Scientist: A tryptophan sits among helices and charged side chains at this site on a plasmid-related protein from Paracidovorax. Our binder is a nanobody, numbered sequentially rather than by an antibody scheme.

The target is: MSAADDHGPAGFDETLWAHRCAELAARARGRSGAVWELYVRNLSADVDEVMPTVPTAARQRAAEIARDFGYETREVLAAEAPHPGQCAHFLPFDSCPLGCGSVEEHE

The starting binder is: EVQLVESGGGLVQPGRSLTLSCAASGFTYPPPTMGWYRQAPGKQRELVAAIFFWLTNYADSVKGRFTISRDNAKNSIYLQMNSLRPEDTALYYCAALRRSENRFYWGQGTQVTVSS

Modelled complex:
């Protein structure tokens, strides 16, 4: 039985939280148009606003899940400096689905 | 257990079309980022197309010919490959990015061969 991998801390439902993140992502998308940087900031602010409803013991796991939807912590966003080898979307350059590994295309 | 299962590969003549499919299962929630990669003999694996919600991206060599799409109800992605060329010959892999685990999941691949 791999119960620990399936549930996280007591009282925290990862599947329900992921559905909540998907709802927040849809809202952030509607407010951001096609602008990735605005989407990330809007999604991240909304996740941070809801995070207090998550049990304290589960908040690290909740934040990790939210990253799949584009969430970044306030510290990361304030730094505006991805790790070396990462693109502006905080993904490896060679593996970024937004194409960052080939060219800087901003005008 | 997480599985990505590709299908739709085959042998086709240049200029023809193929559609690849990838069904994802075993994820506790659908991965928002998925994509197609390919690897030809003696070459490194390269990104072909990726999708994240409304955002899509394509390798320069396939832009205008290939289209990625997603069916959220089936937790599946597709790659429509038009105007196929011999240089598109490769093993095509489905991939899903799980940022929460800092990892990619990969399928076993489906072979596409474009030859006369």
């Amino acid at each position: 039985m791999s119960a620990a991998d399936d549930h996280g801390p007591a009282g925290f439902d990862e599947t329900l939280w992921a559905h909540r993140c998907a709802e927040l992502a849809a809202r952030a998308r509607g407010r951001s148009g096609a602008v990735w940087e605005l989407y990330v900031r809007n999604l991240s602010a909304d996740v941070d606003e809801v995070m207090p409803t998550v049990p304290t013991a589960a908040r690290q796991r909740a934040a990790e899940i939210a990253r799949d939807f584009g969430y970044e912590t306030r510290e990361v966003l304030a730094a505006e400096a991805p790790h070396p080898g990462q693109c502006a979307h905080f993904l490896p350059f060679d593996s970024c689905p937004l194409g960052c590994g080939s060219v800087e295309e901003h005008e | 257990e997480v599985q990505l299962v590709e299908s739709g590969g085959g042998l086709v003549q240049p200029g023809r079309s193929l559609t690849l499919s990838c069904a994802a299962s075993g994820f506790t929630y659908p991965p928002p980022t998925m994509g197609w990669y390919r690897q030809a003999p003696g070459k490194q694996r390269e990104l072909v197309a990726a999708i994240f919600f409304w955002l899509t991206n394509y390798a320069d060599s396939v832009k205008g010919r290939f289209t990625i799409s997603r069916d959220n109800a089936k937790n599946s992605i597709y790659l429509q490959m038009n105007s196929l060329r011999p240089e598109d010959t490769a093993l095509y892999y489905c991939a899903a990015l799980r940022r929460s685990e800092n990892r990619f999941y990969w399928g076993q691949g489906t072979q596409v061969t474009v030859s006369s």

Colleague: The structures and binding effects are all predictions and may be mistaken.

Scientist: Take N57E/R98L. Binder Asn57 in CDR2 rests against target Pro97 and Leu98, and Arg98 in CDR3 forms a salt bridge with target Asp68. How does this mutant fare against the start?

Colleague: It is predicted to fare worse, so the start remains the working design. Glu57 keeps only target Leu98, and the binder's new Leu98 just grazes Asp68. The lost salt bridge may matter in this pose, but the substitutions' effects cannot be separated.

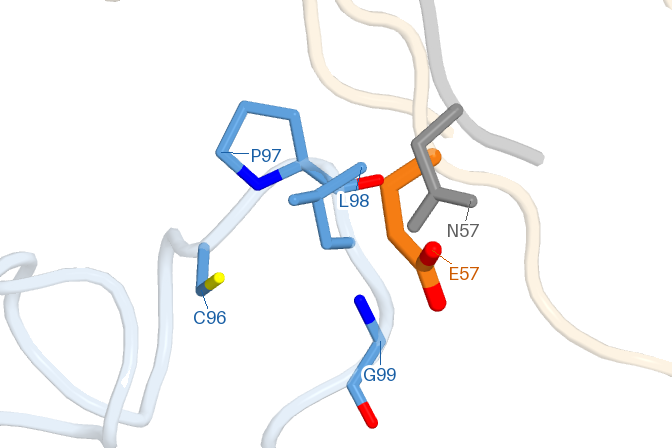
N57E near target Pro97 and Leu98, with the old side chain gray, the new one orange and target residues blue. Throughout, dashed lines are the polar contacts of just the one model drawn; a bond that most other predictions lack is treated as absent in the text.

Scientist: Binder Trp54 in CDR2 lies against target Arg29 and Tyr39. Arg99 in CDR3 touches target Arg67, Asp68 and Leu91 and pairs with Glu72. Is W54M/R99D likely to make the binder stickier?

Colleague: No, likely far less sticky, and no reliable pose emerges. Removing a broad ring while putting negative charge near Asp68 and Glu72 plausibly disrupts both patches.

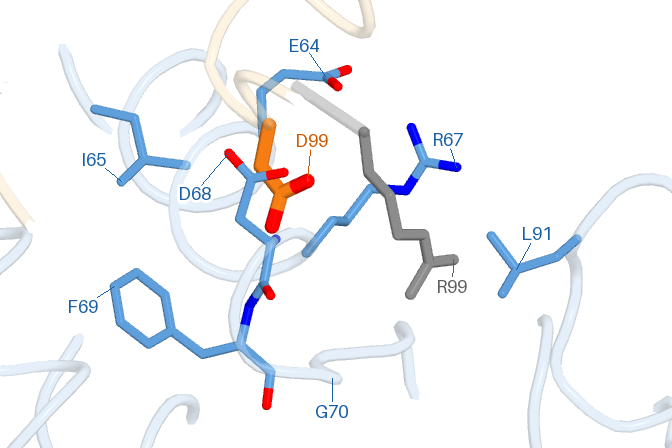
R99D laid onto the earlier pose, near target Arg67, Asp68 and Leu91.

Scientist: In CDR2, Phe52 touches target Trp36, Tyr39 and Phe69, and its neighbor Phe53 touches target Ala25 and Phe69. Does F52I/F53V make the binder stickier?

Colleague: Yes, stickier by prediction, and this becomes the working design. The binder shifts, with Ile52 meeting target Trp36, Leu91, Pro97 and Leu98, and Val53 meeting Trp36 and Phe69. Framework Tyr37 and Leu47 also reach the target. Smaller branched side chains may fit more easily around its rings.

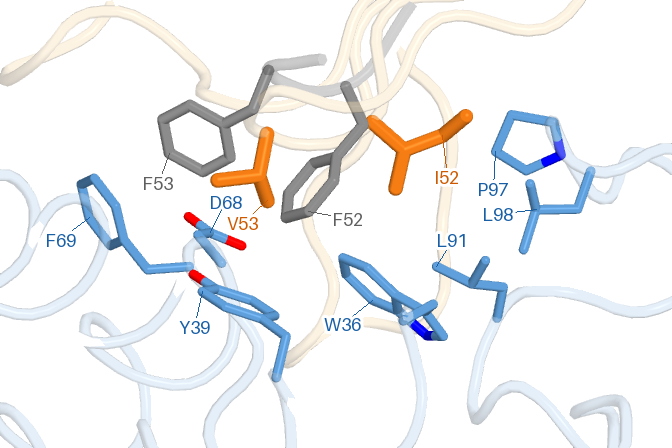
F52I/F53V among target Trp36, Tyr39, Phe69 and Leu91.

Scientist: In CDR3, Leu97 touches target Pro92, while binder Arg98 still pairs with target Asp68. Is L97I/R98L a gain or a loss?

Colleague: A predicted gain, and it is carried forward. Ile97 meets target Pro97, and binder Leu98 gives up the salt bridge. Binder Trp54 and Leu55 now reach target Trp36, which may outweigh that loss and the loss of the framework Tyr37 contacts.

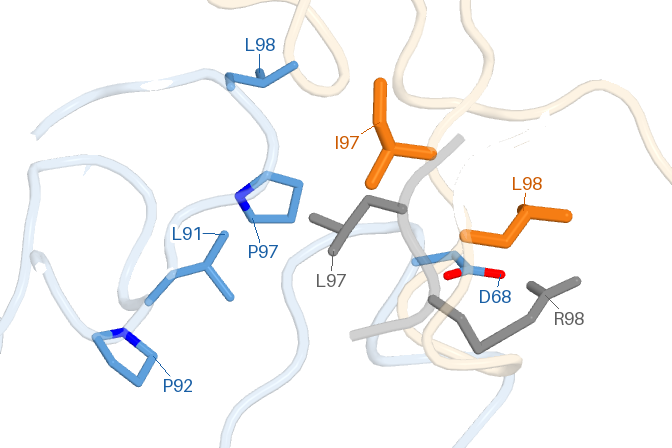
L97I/R98L near target Asp68, Pro92 and Pro97.

Scientist: In CDR2, Thr56 has no lasting contact and Asn57 only brushes target Leu98. With T56I/N57E, does the binder hold on more firmly?

Colleague: Yes, more firmly as modelled, making this the working design. Ile56 finds no stable partner and Glu57 skims target Ala88 and Phe90, so local contacts explain little. The pose moves, bringing binder Phe104 onto target Val103. Both N57E and R98L are now present despite their earlier loss together, which suggests that context matters.

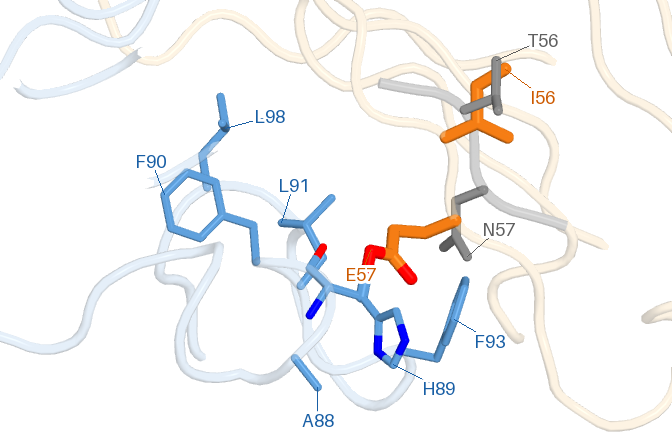
T56I/N57E near target Ala88, Phe90 and Leu98.

Scientist: In CDR1, Tyr29 lies against target Ala18, Ile65, Asp68 and Phe69 and hydrogen-bonds to Asp68. Binder Pro32 touches Asp68 and Phe69 too. Does binding rise after Y29G/P32G?

Colleague: No, predicted binding falls steeply, with no dependable pose. Glycines remove the packing surfaces and probably loosen the loop as well.

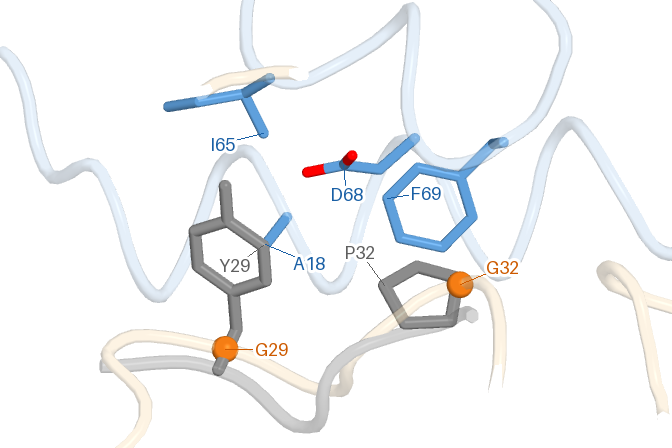
Y29G/P32G beside target Ala18, Ile65, Asp68 and Phe69.

Scientist: In CDR3, Arg103 touches target His106, and Phe104 touches target Val103. How does R103Q/F104M compare with the working design?

Colleague: It is predicted to fare about equally and is not kept. The pose shifts and neither new residue holds a contact, so the old contacts seem dispensable.

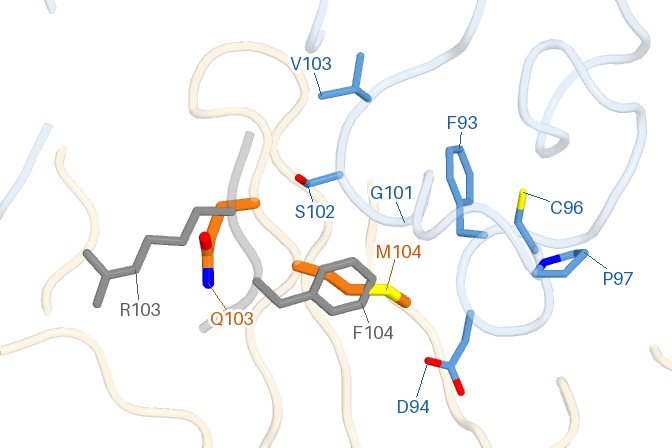
R103Q/F104M near target Pro97, Ser102 and Val103.

Scientist: Binder Ile52 rests on target Trp36, while Tyr58 in CDR2 has no regular partner. Is I52F/Y58W likely to be stickier?

Colleague: No, likely less sticky. Phe52 still meets Trp36 and Trp58 stays unengaged, but the binder moves and loses target Val103. Extra bulk at either position may be responsible.

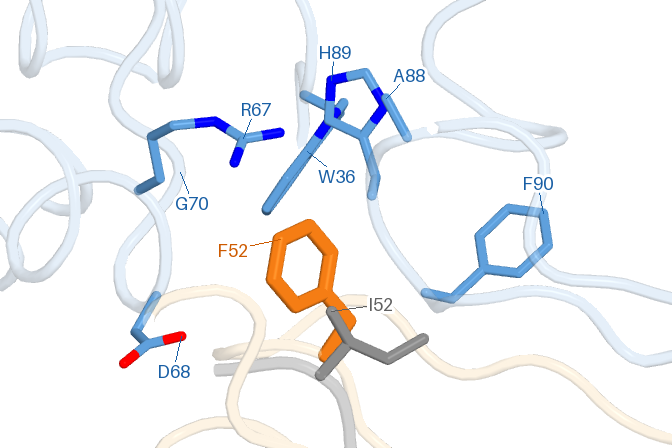
I52F near target Trp36, His89 and Phe90.

Scientist: Binder Tyr29 sits against target Ala18, Ile65, Asp68 and Phe69, and binder Val53 against Trp36 and Phe69. Does Y29W/V53G make it stickier?

Colleague: No, the prediction is far less sticky, with no trustworthy pose. Tryptophan may crowd the tyrosine's spot and lacks its hydroxyl, while glycine removes valine's hydrophobic surface.

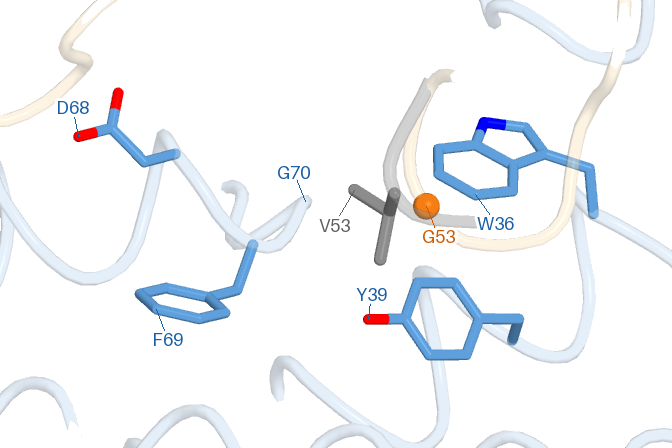
V53G laid onto the earlier pose, near target Trp36 and Phe69.

Scientist: Binder Ile52 touches target Trp36, and binder Leu98 hardly reaches target Asp68. Is I52L/L98H a gain or a loss?

Colleague: A large predicted loss. Leu52 keeps Trp36 and His98 even hydrogen-bonds to Asp68, but the binder shifts, losing packing against target Thr15, Arg67 and Val103. The new bond may come at the expense of the wider fit.

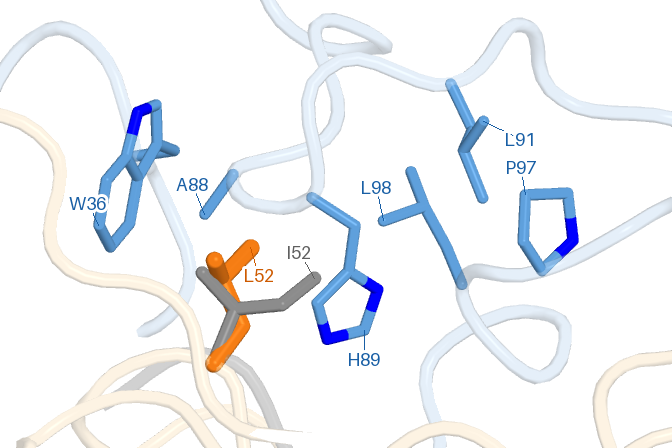
I52L near target Trp36, Leu91 and Leu98.

Scientist: Binder Tyr29 spans target Ala18, Ile65, Asp68 and Phe69, while binder Glu57 skims Ala88 and Phe90. With Y29H/E57F, is the hold firmer?

Colleague: No, it is expected to be far weaker. His29 keeps Ala18, Phe69 and the hydrogen bond but no longer packs against Ile65 or Asp68. Phe57 only grazes target Leu98. The hydrogen bond may be insufficient without tyrosine's shape, though Phe57 could contribute.

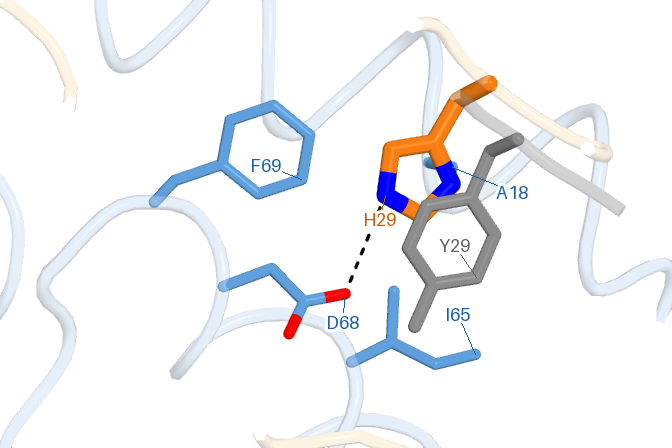
Y29H beside target Ala18, Ile65, Asp68 and Phe69.

Scientist: Binder Trp54 now lies against target Arg29, Ala34, Val35, Trp36 and Tyr39. Binder Arg99 hydrogen-bonds with target Arg67 and Asp68 and pairs with Glu72. Does binding rise after W54D/R99M?

Colleague: No, computed binding falls sharply. Asp54 forms a salt bridge with Arg29 but loses the rest of its patch. Met99 touches target Trp36, Asp68 and Leu91 and makes backbone hydrogen bonds, yet cannot pair with Glu72. The new contacts apparently cannot replace the old.

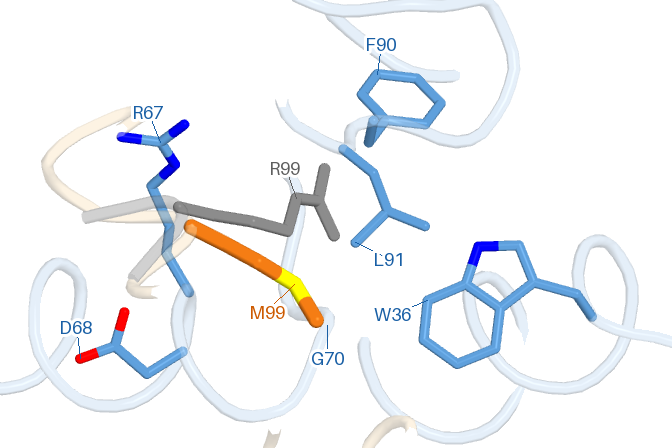
R99M near target Trp36, Asp68 and Leu91, with the old binder laid onto the new pose.

Scientist: Binder Ile97 now has no persistent contact, and binder Phe104 touches target Val103. How does I97L/F104I fare?

Colleague: About equally, by prediction, so the working design stands. Leu97 brushes target Asp68 and Leu91, and Ile104 brushes Ser95. These hydrophobic swaps seem to involve only marginal contacts.

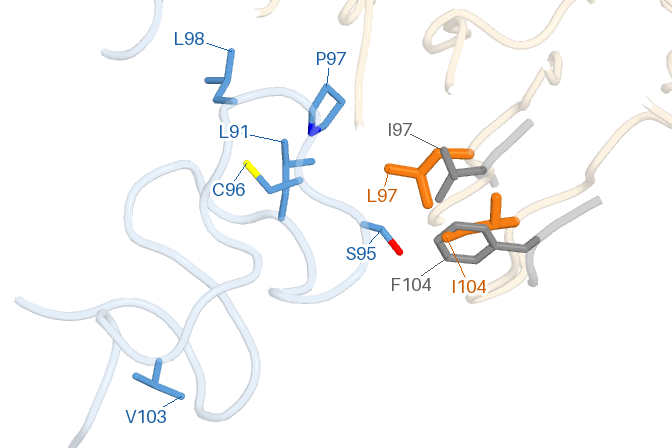
I97L/F104I near target Leu91, Ser95 and Val103.

Scientist: Binder Pro32 rests on target Asp68 and Phe69, and binder Phe104 on Val103. Is P32F/F104E likely to be stickier?

Colleague: No, likely much less sticky. Phe32 keeps only Phe69, Glu104 has no stable contact, and packing against target Thr15 and Glu64 is lost. Since position 104 tolerates other changes, I suspect the proline's replacement, but the new charge may also hurt.

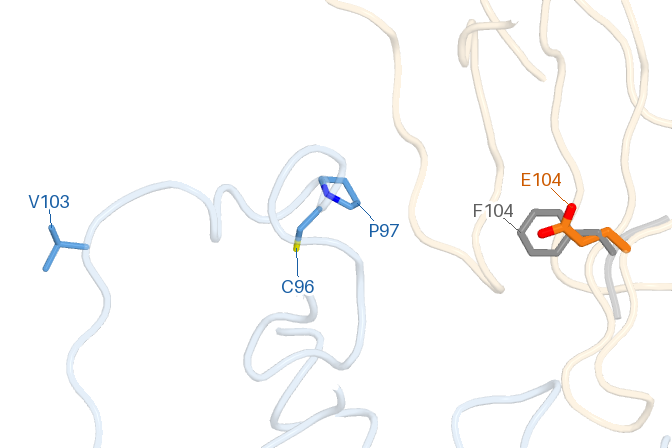
F104E near target Cys96, Pro97 and Val103.

Scientist: Thr33 in CDR1 grazes target Asp68. Ser100 in CDR3 touches target Glu64 and hydrogen-bonds with Arg61 and Asp68. Is T33F/S100N a gain or a loss?

Colleague: A large predicted loss, without a credible pose. Both side chains grow, so either may crowd the hydrogen bonds around Asp68.

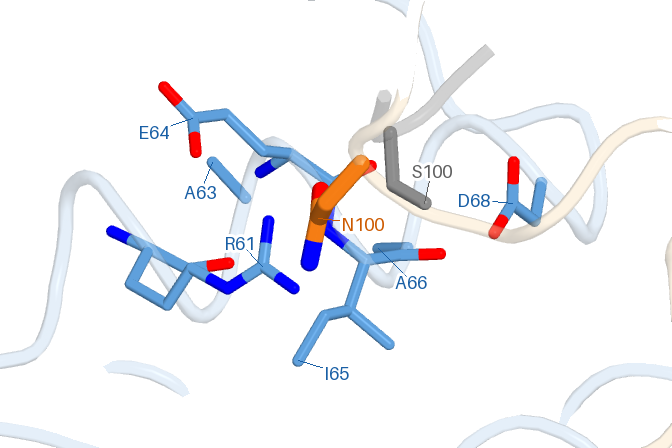
S100N laid onto the earlier pose, near target Arg61, Glu64 and Asp68.

Scientist: Binder Ile97 lacks a steady partner, and binder Phe104 meets target Val103. Does I97L/F104V hold on more firmly?

Colleague: No, about as firmly in the model, and it is not adopted. Leu97 reaches target Ser95 and Pro97, while Val104 makes no lasting contact. Small gains and losses may cancel.

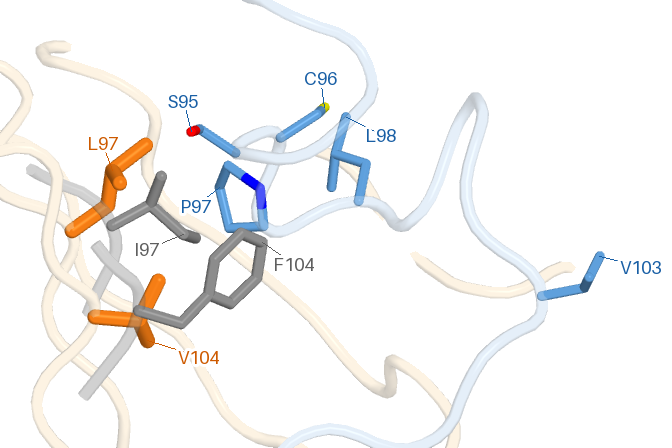
I97L/F104V near target Ser95, Pro97 and Val103.

Scientist: Binder Glu57 lightly touches target Ala88 and Phe90, with binder Phe104 on Val103. Does binding rise after E57I/F104I?

Colleague: No, predicted binding stays flat, and the working design is unchanged. Neither isoleucine settles against the target, suggesting that neither the charge nor the ring is essential.

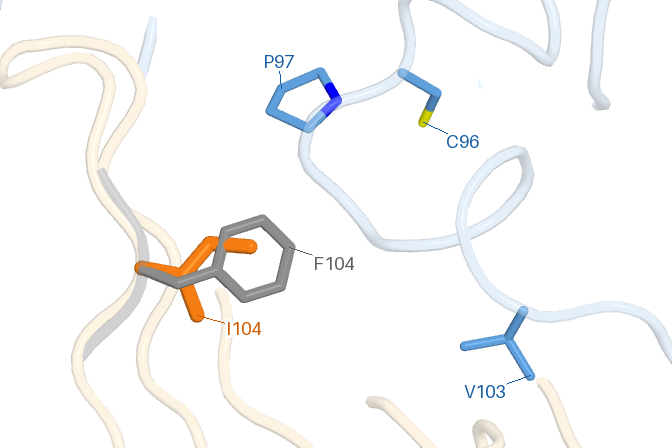
F104I near target Cys96, Pro97 and Val103.

Scientist: Binder Ile52 leans on target Trp36, and binder Leu98 skims target Asp68. How does I52P/L98R fare?

Colleague: Far worse in the prediction, with no convincing pose. Earlier designs dock with Arg98, so proline is the likelier cause: it restricts the backbone and may distort CDR2.

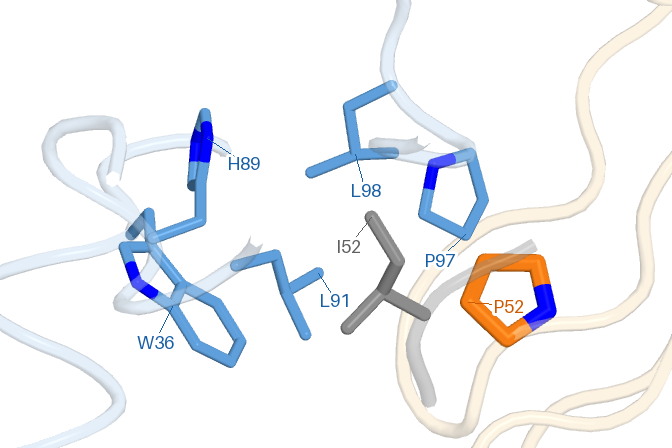
I52P near target Trp36, Leu91 and Pro97.

Scientist: Binder Trp54 covers the target patch from Arg29 to Tyr39, and binder Arg99 engages Arg67, Asp68 and Glu72. Is W54V/R99E likely to be stickier?

Colleague: No, likely far less sticky. Val54 keeps Arg29, Trp36 and Tyr39 on the target but loses Ala34 and Val35. Glu99 pairs with Arg67 instead of Glu72, and binder Ile52 comes off Trp36. Again, a new salt bridge seems unable to make up for a poorer fit.

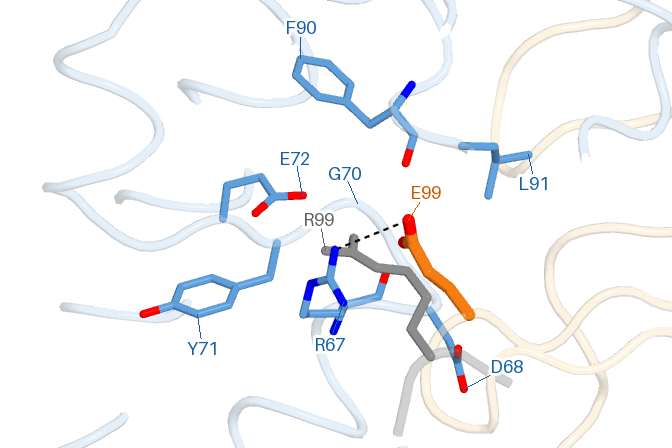
R99E near target Arg67, Asp68 and Glu72.

Scientist: Which design is best overall?

Colleague: The one carrying F52I/F53V/T56I/N57E/L97I/R98L. It is predicted to bind far better than the start, with a confidently modelled interface.

Its sequence is: EVQLVESGGGLVQPGRSLTLSCAASGFTYPPPTMGWYRQAPGKQRELVAAIIVWLIEYADSVKGRFTISRDNAKNSIYLQMNSLRPEDTALYYCAAILRSENRFYWGQGTQVTVSS

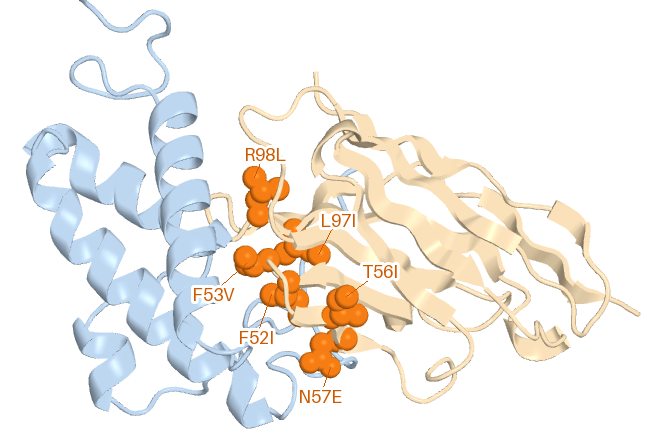
The final complex, with the target pale blue, the binder pale orange and side chains that differ from the start as orange spheres.

Scientist: What does this target want from a binder?

Colleague: The predictions favor hydrophobic cover over target Trp36 and Phe69, with hydrogen bonds around Asp68. In CDR1, that means Tyr29, offering both a ring and a hydroxyl, and compact Pro32. In CDR2, it means branched Ile52 and Val53 beside broad Trp54 and hydrophobic Leu55. In CDR3, it means positive Arg99 reaching target Glu72 and small, polar Ser100 by Asp68. Binder positions 57, 97, 103 and 104 look more forgiving.

Because substitutions come in pairs, these individual roles are inferences. Still, the predictions favor avoiding glycine at the packing positions, proline at 52, extra bulk at 32, 33 or 100, acids at 99, and any trade of broad packing for a new polar bond.